# Fitting a nanobody to the strands and loops of a DUF4258 protein

How does a binder hold a surface that is part grease, part charge and part bare backbone? Nonpolar side chains need a snug cover, while polar groups need partners to replace the water they lose. That was the problem posed by this site on a bacterial DUF4258 domain-containing protein, and the binder facing it was a nanobody of 121 residues.

The target sequence: MQIRFTRHAVQKSAVLKRHGISISRRRIIRAVEQPDLVDYTRLPLLIAQTNLDERRVLRVVYRIEKDAMVIITFYPGRKSQYEKEN

The starting nanobody: QVQLQESGGGLVQPGGSLRLSCAASGGTVRTPEESWVRQAPGEGREWVSSIFWIGGSIFYADSVKGRFTIARDNVKNTLYLLMDSLKSDDTAVYYCAKMAEASPGYYKKHWGQGTQVTVSS

Here is the predicted structure of the unmutated complex.
Amino acid sequence: MQIRFTRHAVQKSAVLKRHGISISRRRIIRAVEQPDLVDYTRLPLLIAQTNLDERRVLRVVYRIEKDAMVIITFYPGRKSQYEKEN
Amino acid sequence: QVQLQESGGGLVQPGGSLRLSCAASGGTVRTPEESWVRQAPGEGREWVSSIFWIGGSIFYADSVKGRFTIARDNVKNTLYLLMDSLKSDDTAVYYCAKMAEASPGYYKKHWGQGTQVTVSS
């Protein structure tokens, strides 16, 4: 799969690491390849979501271009904020 | 509830071909993203291919590119994986996955039961 990181997304890893949050490039790629949930409310941006730990999810903001997925940013989020069921 | 059923797996010799099918029933039929994933014995799941209805984009894992083709029949609501030039490394249980709306704008992935593909001489 063709996956590209924006400069912002590359720099985001260093910012989060300084705050004690280490999220590998492989984990970010896996989130867009195999998401548990995708938020479509912000098209043309998509937000892929996977489990990060017991209380948090990983959210990865991306868009689909012709032959690539472009990672724009990513962040941890609370499960209670982003996981709802009827 | 969305229910997914794969079929078309089996035993095939190296260099052979198979066509997998994934039929969906129940729940909403609107699915903006569909994919195939495989799992060999004792290994984690490996993403194989995805098709997006938005923009018509299709992606393949490097390990299958040029050999596998993902396709969708919208009339039958069926996802296909056409596998050519099969190798022993392709031996796995193949699962389809489809996104279904769980709440407005939020789509959750649903998995099928899997179909076994075995490539051996």

All structures and effects on binding here were computed rather than measured, with each verdict drawn from a structure prediction model's assessment of the interface. Numbering runs sequentially along each chain, without an antibody scheme.

Let us first get our bearings. The nanobody's third binding loop, CDR3, ran alongside target residues D36 to Y40, pairing backbone with backbone. CDR2 covered target I64 and M69, CDR1 touched target Y40, and the framework reached target R30, E33 and Q34. A script chose the changes, and each candidate was compared with the best design so far, the incumbent.

## 1. G55R

We began in CDR2 with G55R, which made the nanobody far more likely to bind, by the model. Glycine had made no consistent contact. Arginine hydrogen-bonded to the backbone of target I64 and lay against target E65, while binder K109 gained a hydrogen bond to the backbone of target P35. A long, positive side chain plausibly suited a spot offering both a backbone partner and an acidic neighbour. This candidate became the incumbent.

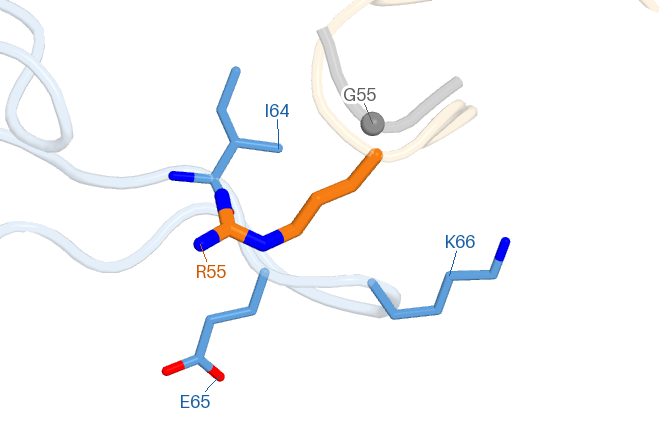
G55R beside target I64, E65 and K66, with the old side chain in gray, the new one in orange and target residues in blue. In every panel, a dashed line is a polar contact in that particular model; the text counts only contacts that most of the models share.

## 2. Y106I

In CDR3, Y106I was expected to help. Tyrosine had rested against target L37, D39 and T41 and hydrogen-bonded to D39. Isoleucine kept only the packing with L37 and D39. Why might less contact be better? Perhaps its branched side chain favored the extended backbone that pairs with the target strand, although the contacts alone did not explain the gain. The change was carried forward.

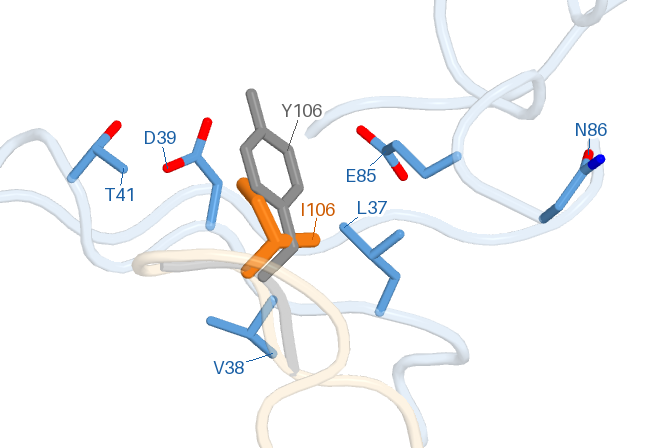
Y106I with nearby target residues, including L37, V38, D39 and T41.

## 3. F59A

The CDR2 change F59A left the candidate far less likely to bind, by the model. Phenylalanine had nestled among target Q2, I64, D67, A68 and M69, whereas alanine touched only target M1. Binder S57 and K109 also lost hydrogen bonds to the backbones of target E65 and P35, respectively. Removing the ring probably left a well-fitted patch unfilled, and the incumbent stayed.

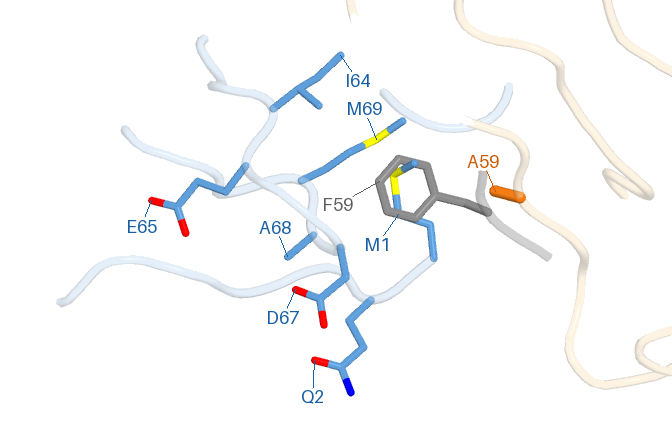
F59A among target residues including M1, Q2, I64, A68 and M69.

## 4. M99L

Back in CDR3, M99L raised the modelled likelihood of binding. Methionine had touched target L37 and V38, and leucine touched just V38. Both are nonpolar, like this part of the strand, but leucine has less flexibility to lose on binding, which may have been its advantage. It joined R55 and I106 in the incumbent.

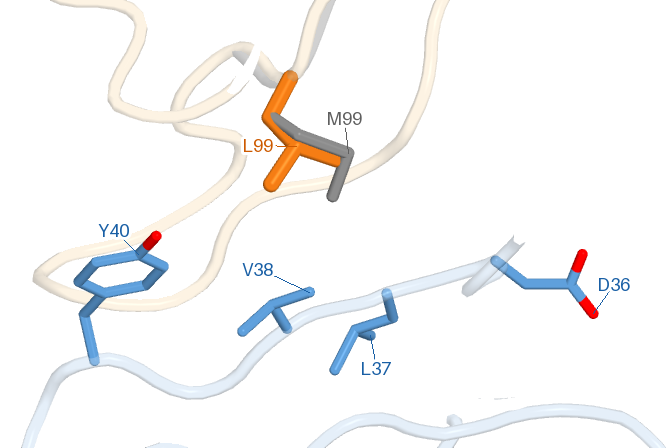
M99L alongside target D36, L37, V38 and Y40.

## 5. K109F

K109F, near the end of CDR3, was expected to hurt. Lysine had leaned on target P35 and hydrogen-bonded to its backbone, while its own backbone paired with that of target D36. Phenylalanine preserved the packing but lost the hydrogen bonding. A new contact between binder L99 and target Y40 apparently could not compensate, so lysine was retained.

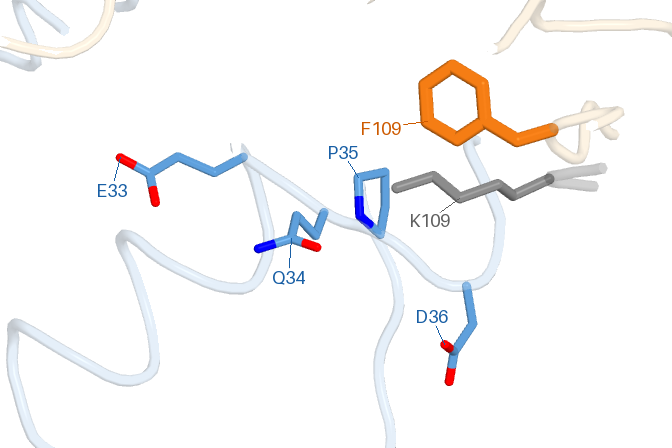
K109F next to target E33, Q34, P35 and D36.

## 6. G105W

With G105W in CDR3, the model rated binding as less likely. Glycine's backbone hydrogen bond with target Y40 survived, and tryptophan added packing against target Y40, T41 and L43. So the contacts offered no obvious culprit. Accommodating such a bulky ring may have cost more than its packing returned. The change was dropped.

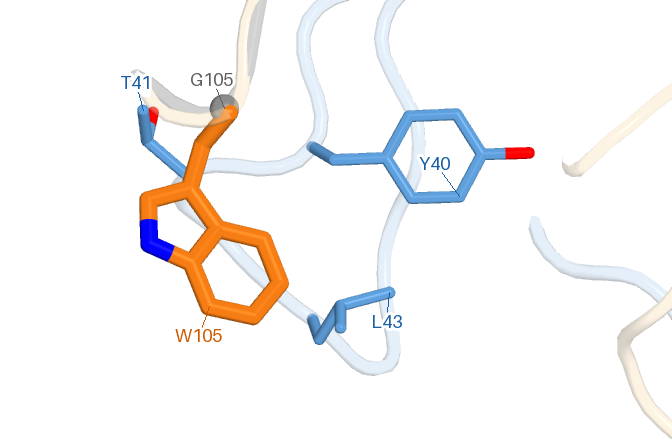
G105W near target Y40, T41 and L43.

## 7. Y107N

Y107N, also in CDR3, was expected to hurt badly. Tyrosine had paired its backbone with that of target V38 and set its side chain against target Y40. With asparagine, the model could not place the nanobody reliably, so there were no new contacts to trust. Losing the broad aromatic surface was a plausible cause, and the incumbent stood.

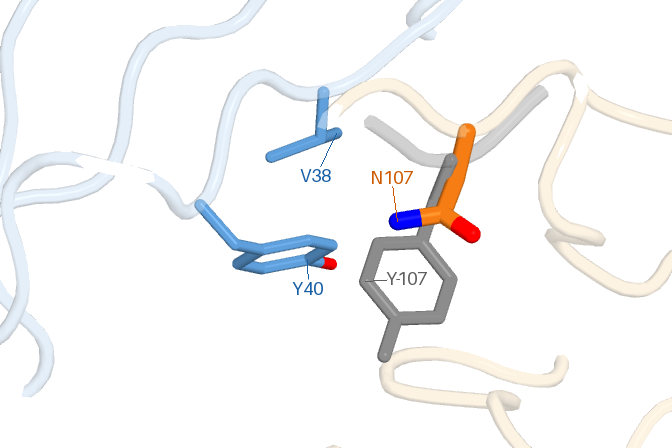
Y107N shown with target V38 and Y40.

## 8. Y107R

At the same position, Y107R made predicted binding much less likely. Like tyrosine, arginine paired with the backbone of target V38 and touched target Y40. Elsewhere, binder I54 lost target L46 and I64, while binder R55 gained packing on I64. Merely reaching Y40 seemed insufficient: a flexible, charged chain may be a poor substitute for an aromatic ring. Tyrosine remained.

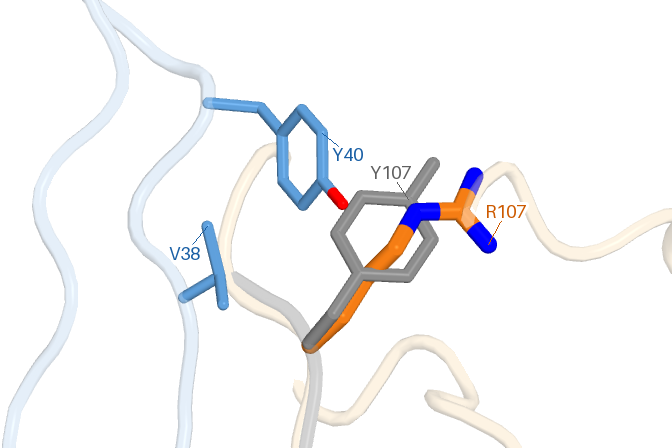
Y107R beside target V38 and Y40.

## 9. F52V

The CDR2 change F52V was expected to make little difference. Phenylalanine had covered target I64 and M69, and valine reached only I64. The surroundings adjusted: among other shifts, binder I54 traded target L46 for L43, and binder R55 took up packing on target I64 as binder F59 lost it. This ring appeared dispensable, but with no gain the incumbent was kept.

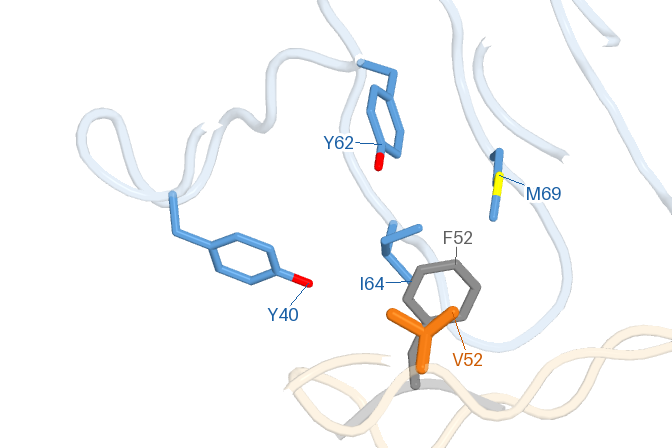
F52V with target Y40, Y62, I64 and M69.

## 10. F59Y

F59Y added only a hydroxyl to CDR2, and it was expected to hurt a great deal. Tyrosine touched target M1 and M69, giving up phenylalanine's contacts with target Q2, I64, D67 and A68. Binder I54 also lost target I64, and binder S57 lost its bond to the target E65 backbone. The original ring position may have left no room for an extra polar group. The change was set aside.

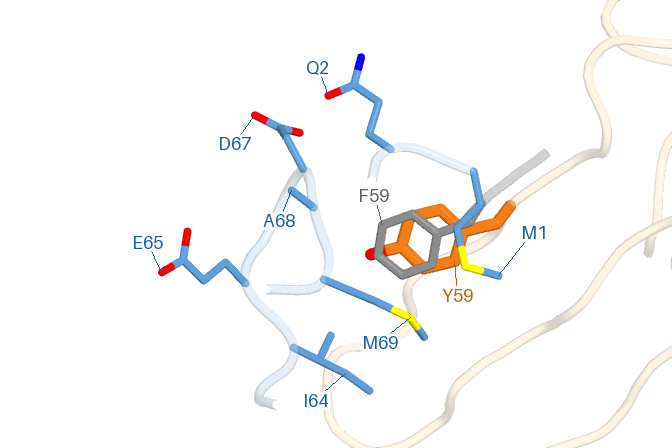
F59Y amid target residues including M1, Q2, I64, D67 and M69.

## 11. S57M

By the model, S57M in CDR2 made binding less likely. Serine had hydrogen-bonded to the backbone of target E65 and K66; methionine instead lay against target I64 and K66. Meanwhile, binder I54 lost target L46 and binder R55 lost target E65. Either the missing bonds or the added bulk could have been responsible, and this candidate alone could not separate them. Serine stayed.

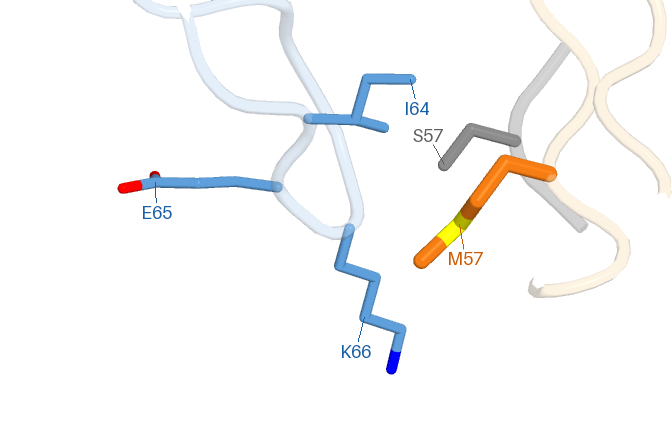
S57M alongside target I64, E65 and K66.

## 12. I54L

I54L, an exchange of isomers in CDR2, left the prediction about where it was. Isoleucine had touched target L46 and I64, while leucine held only L46. Either branching pattern seemed adequate for this nonpolar patch, and the incumbent was unchanged.

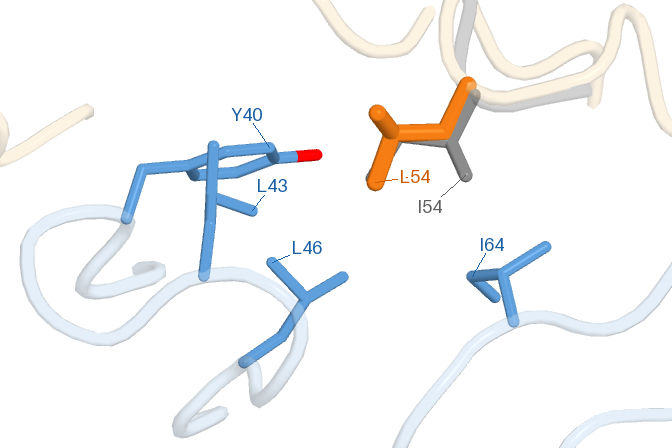
I54L near target Y40, L43, L46 and I64.

## 13. F52I

The candidate carrying F52I in CDR2 was about as likely to bind as the incumbent, by the model. Like valine, isoleucine kept target I64 and let go of M69. Other contacts shifted both ways: binder Y60 gained a backbone pairing with target M1, for example, while binder R55 lost target E65. A smaller hydrophobic side chain again seemed sufficient, though it was not adopted.

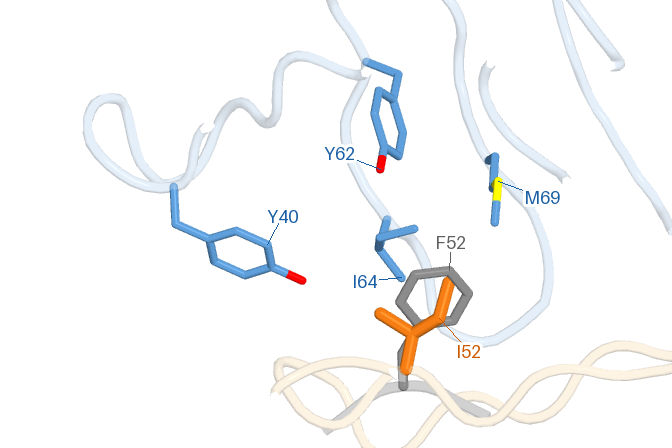
F52I beside target Y40, Y62, I64 and M69.

## 14. G105K

G105K in CDR3 was expected neither to help nor to hurt. Lysine maintained glycine's backbone bond with target Y40 and added contact with target Y40 and T41. Recall that tryptophan had fared worse here. The comparison suggested room for a slender, flexible side chain, but no reward for the extra contact. Glycine was kept.

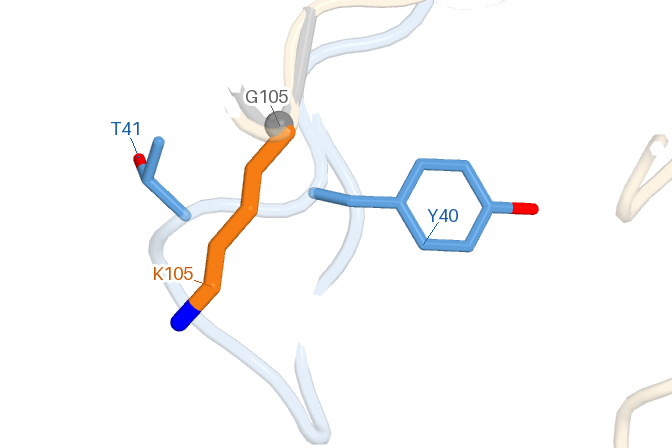
G105K next to target Y40 and T41.

## 15. K109Y

The modelled chance of binding fell sharply with K109Y in CDR3. Tyrosine still met target P35, but lysine's hydrogen bonds to the backbones of target P35 and D36 were gone, and binder I54 lost target I64. Both aromatic replacements thus pointed to the value of that polar attachment, although why tyrosine fared worse was unclear. The incumbent held.

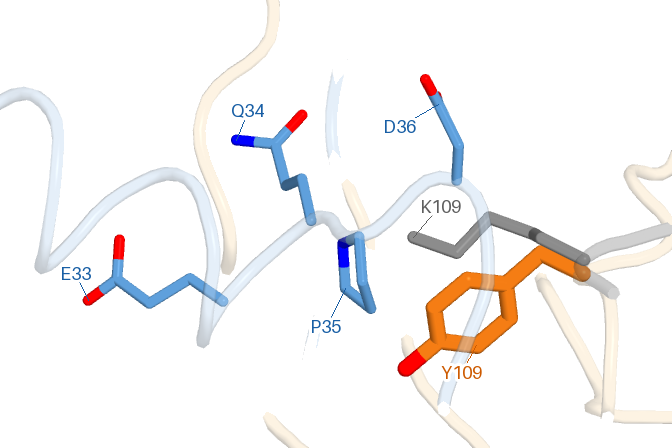
K109Y with target E33, Q34, P35 and D36.

## 16. S57A

In CDR2, S57A had essentially no predicted effect. Alanine gave up serine's hydrogen bonds to the target backbone and only grazed target I64, E65 and K66. Now we could reconsider methionine: since those bonds appeared expendable, its bulk was the likelier problem. The incumbent kept its serine.

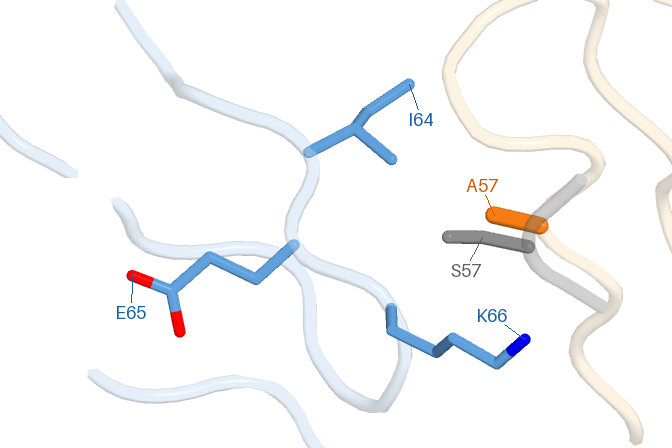
S57A near target I64, E65 and K66.

## 17. Y107T

Y107T in CDR3 was expected to hurt severely. Threonine retained the backbone pairing with target V38 and contact with target Y40, and even added a hydrogen bond to the V38 backbone. Binder E101 gained a bond to target Y40, while binder I54 lost target I64. Extra hydrogen bonding apparently could not replace the aromatic ring, which asparagine and arginine had also lacked. The change was rejected.

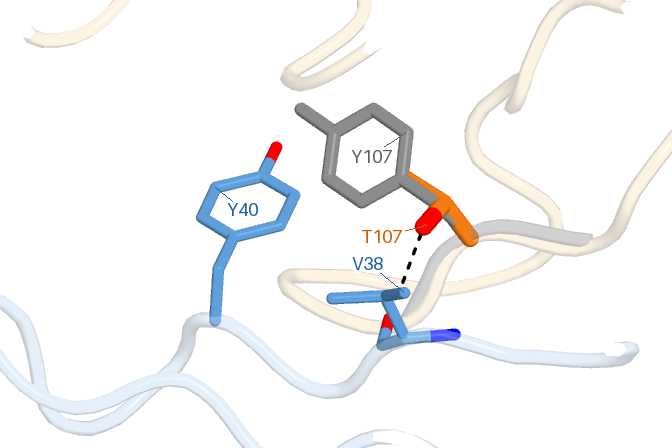
Y107T alongside target V38 and Y40.

## 18. F59Q

F59Q in CDR2 made the nanobody less likely to bind, by the model. Glutamine touched only target M1, leaving phenylalanine's seat around target I64, A68 and M69. Binder I54, R55 and S57 each lost a contact too. A polar amide presumably matched this patch poorly, though the contacts did not show why it cost less than alanine or tyrosine. Phenylalanine remained.

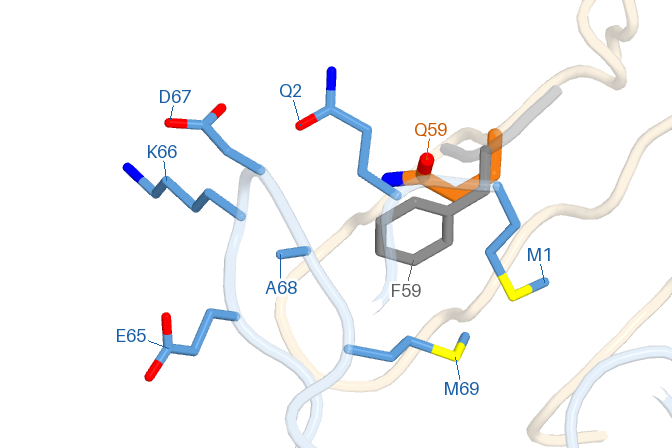
F59Q among target residues including M1, Q2, D67, A68 and M69.

## What the predictions favored

The best design overall carried G55R, Y106I and M99L, and by the model it was far more likely to bind than the starting nanobody.

Its sequence: QVQLQESGGGLVQPGGSLRLSCAASGGTVRTPEESWVRQAPGEGREWVSSIFWIRGSIFYADSVKGRFTIARDNVKNTLYLLMDSLKSDDTAVYYCAKLAEASPGIYKKHWGQGTQVTVSS

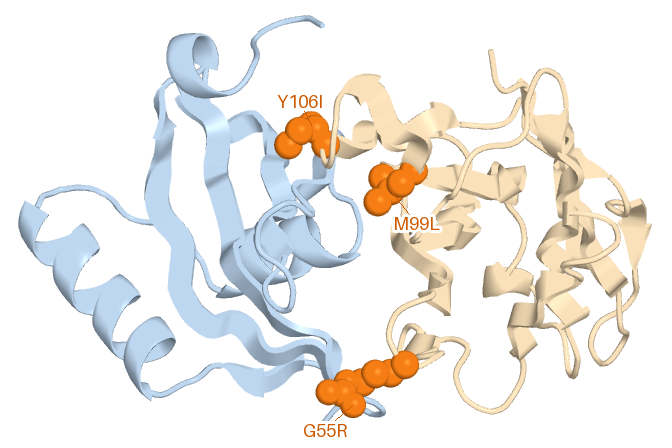
The whole final complex, with the target in pale blue, the binder in pale orange and the side chains that differ from the start as orange spheres.

So what did this target want? In CDR2, the predictions favored arginine at binder position 55, reaching the backbone of target I64 beside acidic E65, and phenylalanine at 59, seated among target I64, A68 and M69. Binder positions 52 and 54 accepted the other hydrophobic side chains tried, while 57 did best when small.

In CDR3, they favored backbone pairing along target D36, V38 and Y40, with binder Y107 against target Y40 and binder K109 bonded to the backbone of target P35. Branched nonpolar residues, leucine at binder position 99 and isoleucine at 106, suited the strand around target L37 and V38.

The changes to avoid in the binder, by these predictions, were replacing F59, even with tyrosine, removing the ring at 107, putting an aromatic residue at 109, and crowding 57 with methionine or 105 with tryptophan. Added contacts alone were no guarantee of better predicted binding, which seemed to depend on each side chain suiting its place in both shape and chemistry.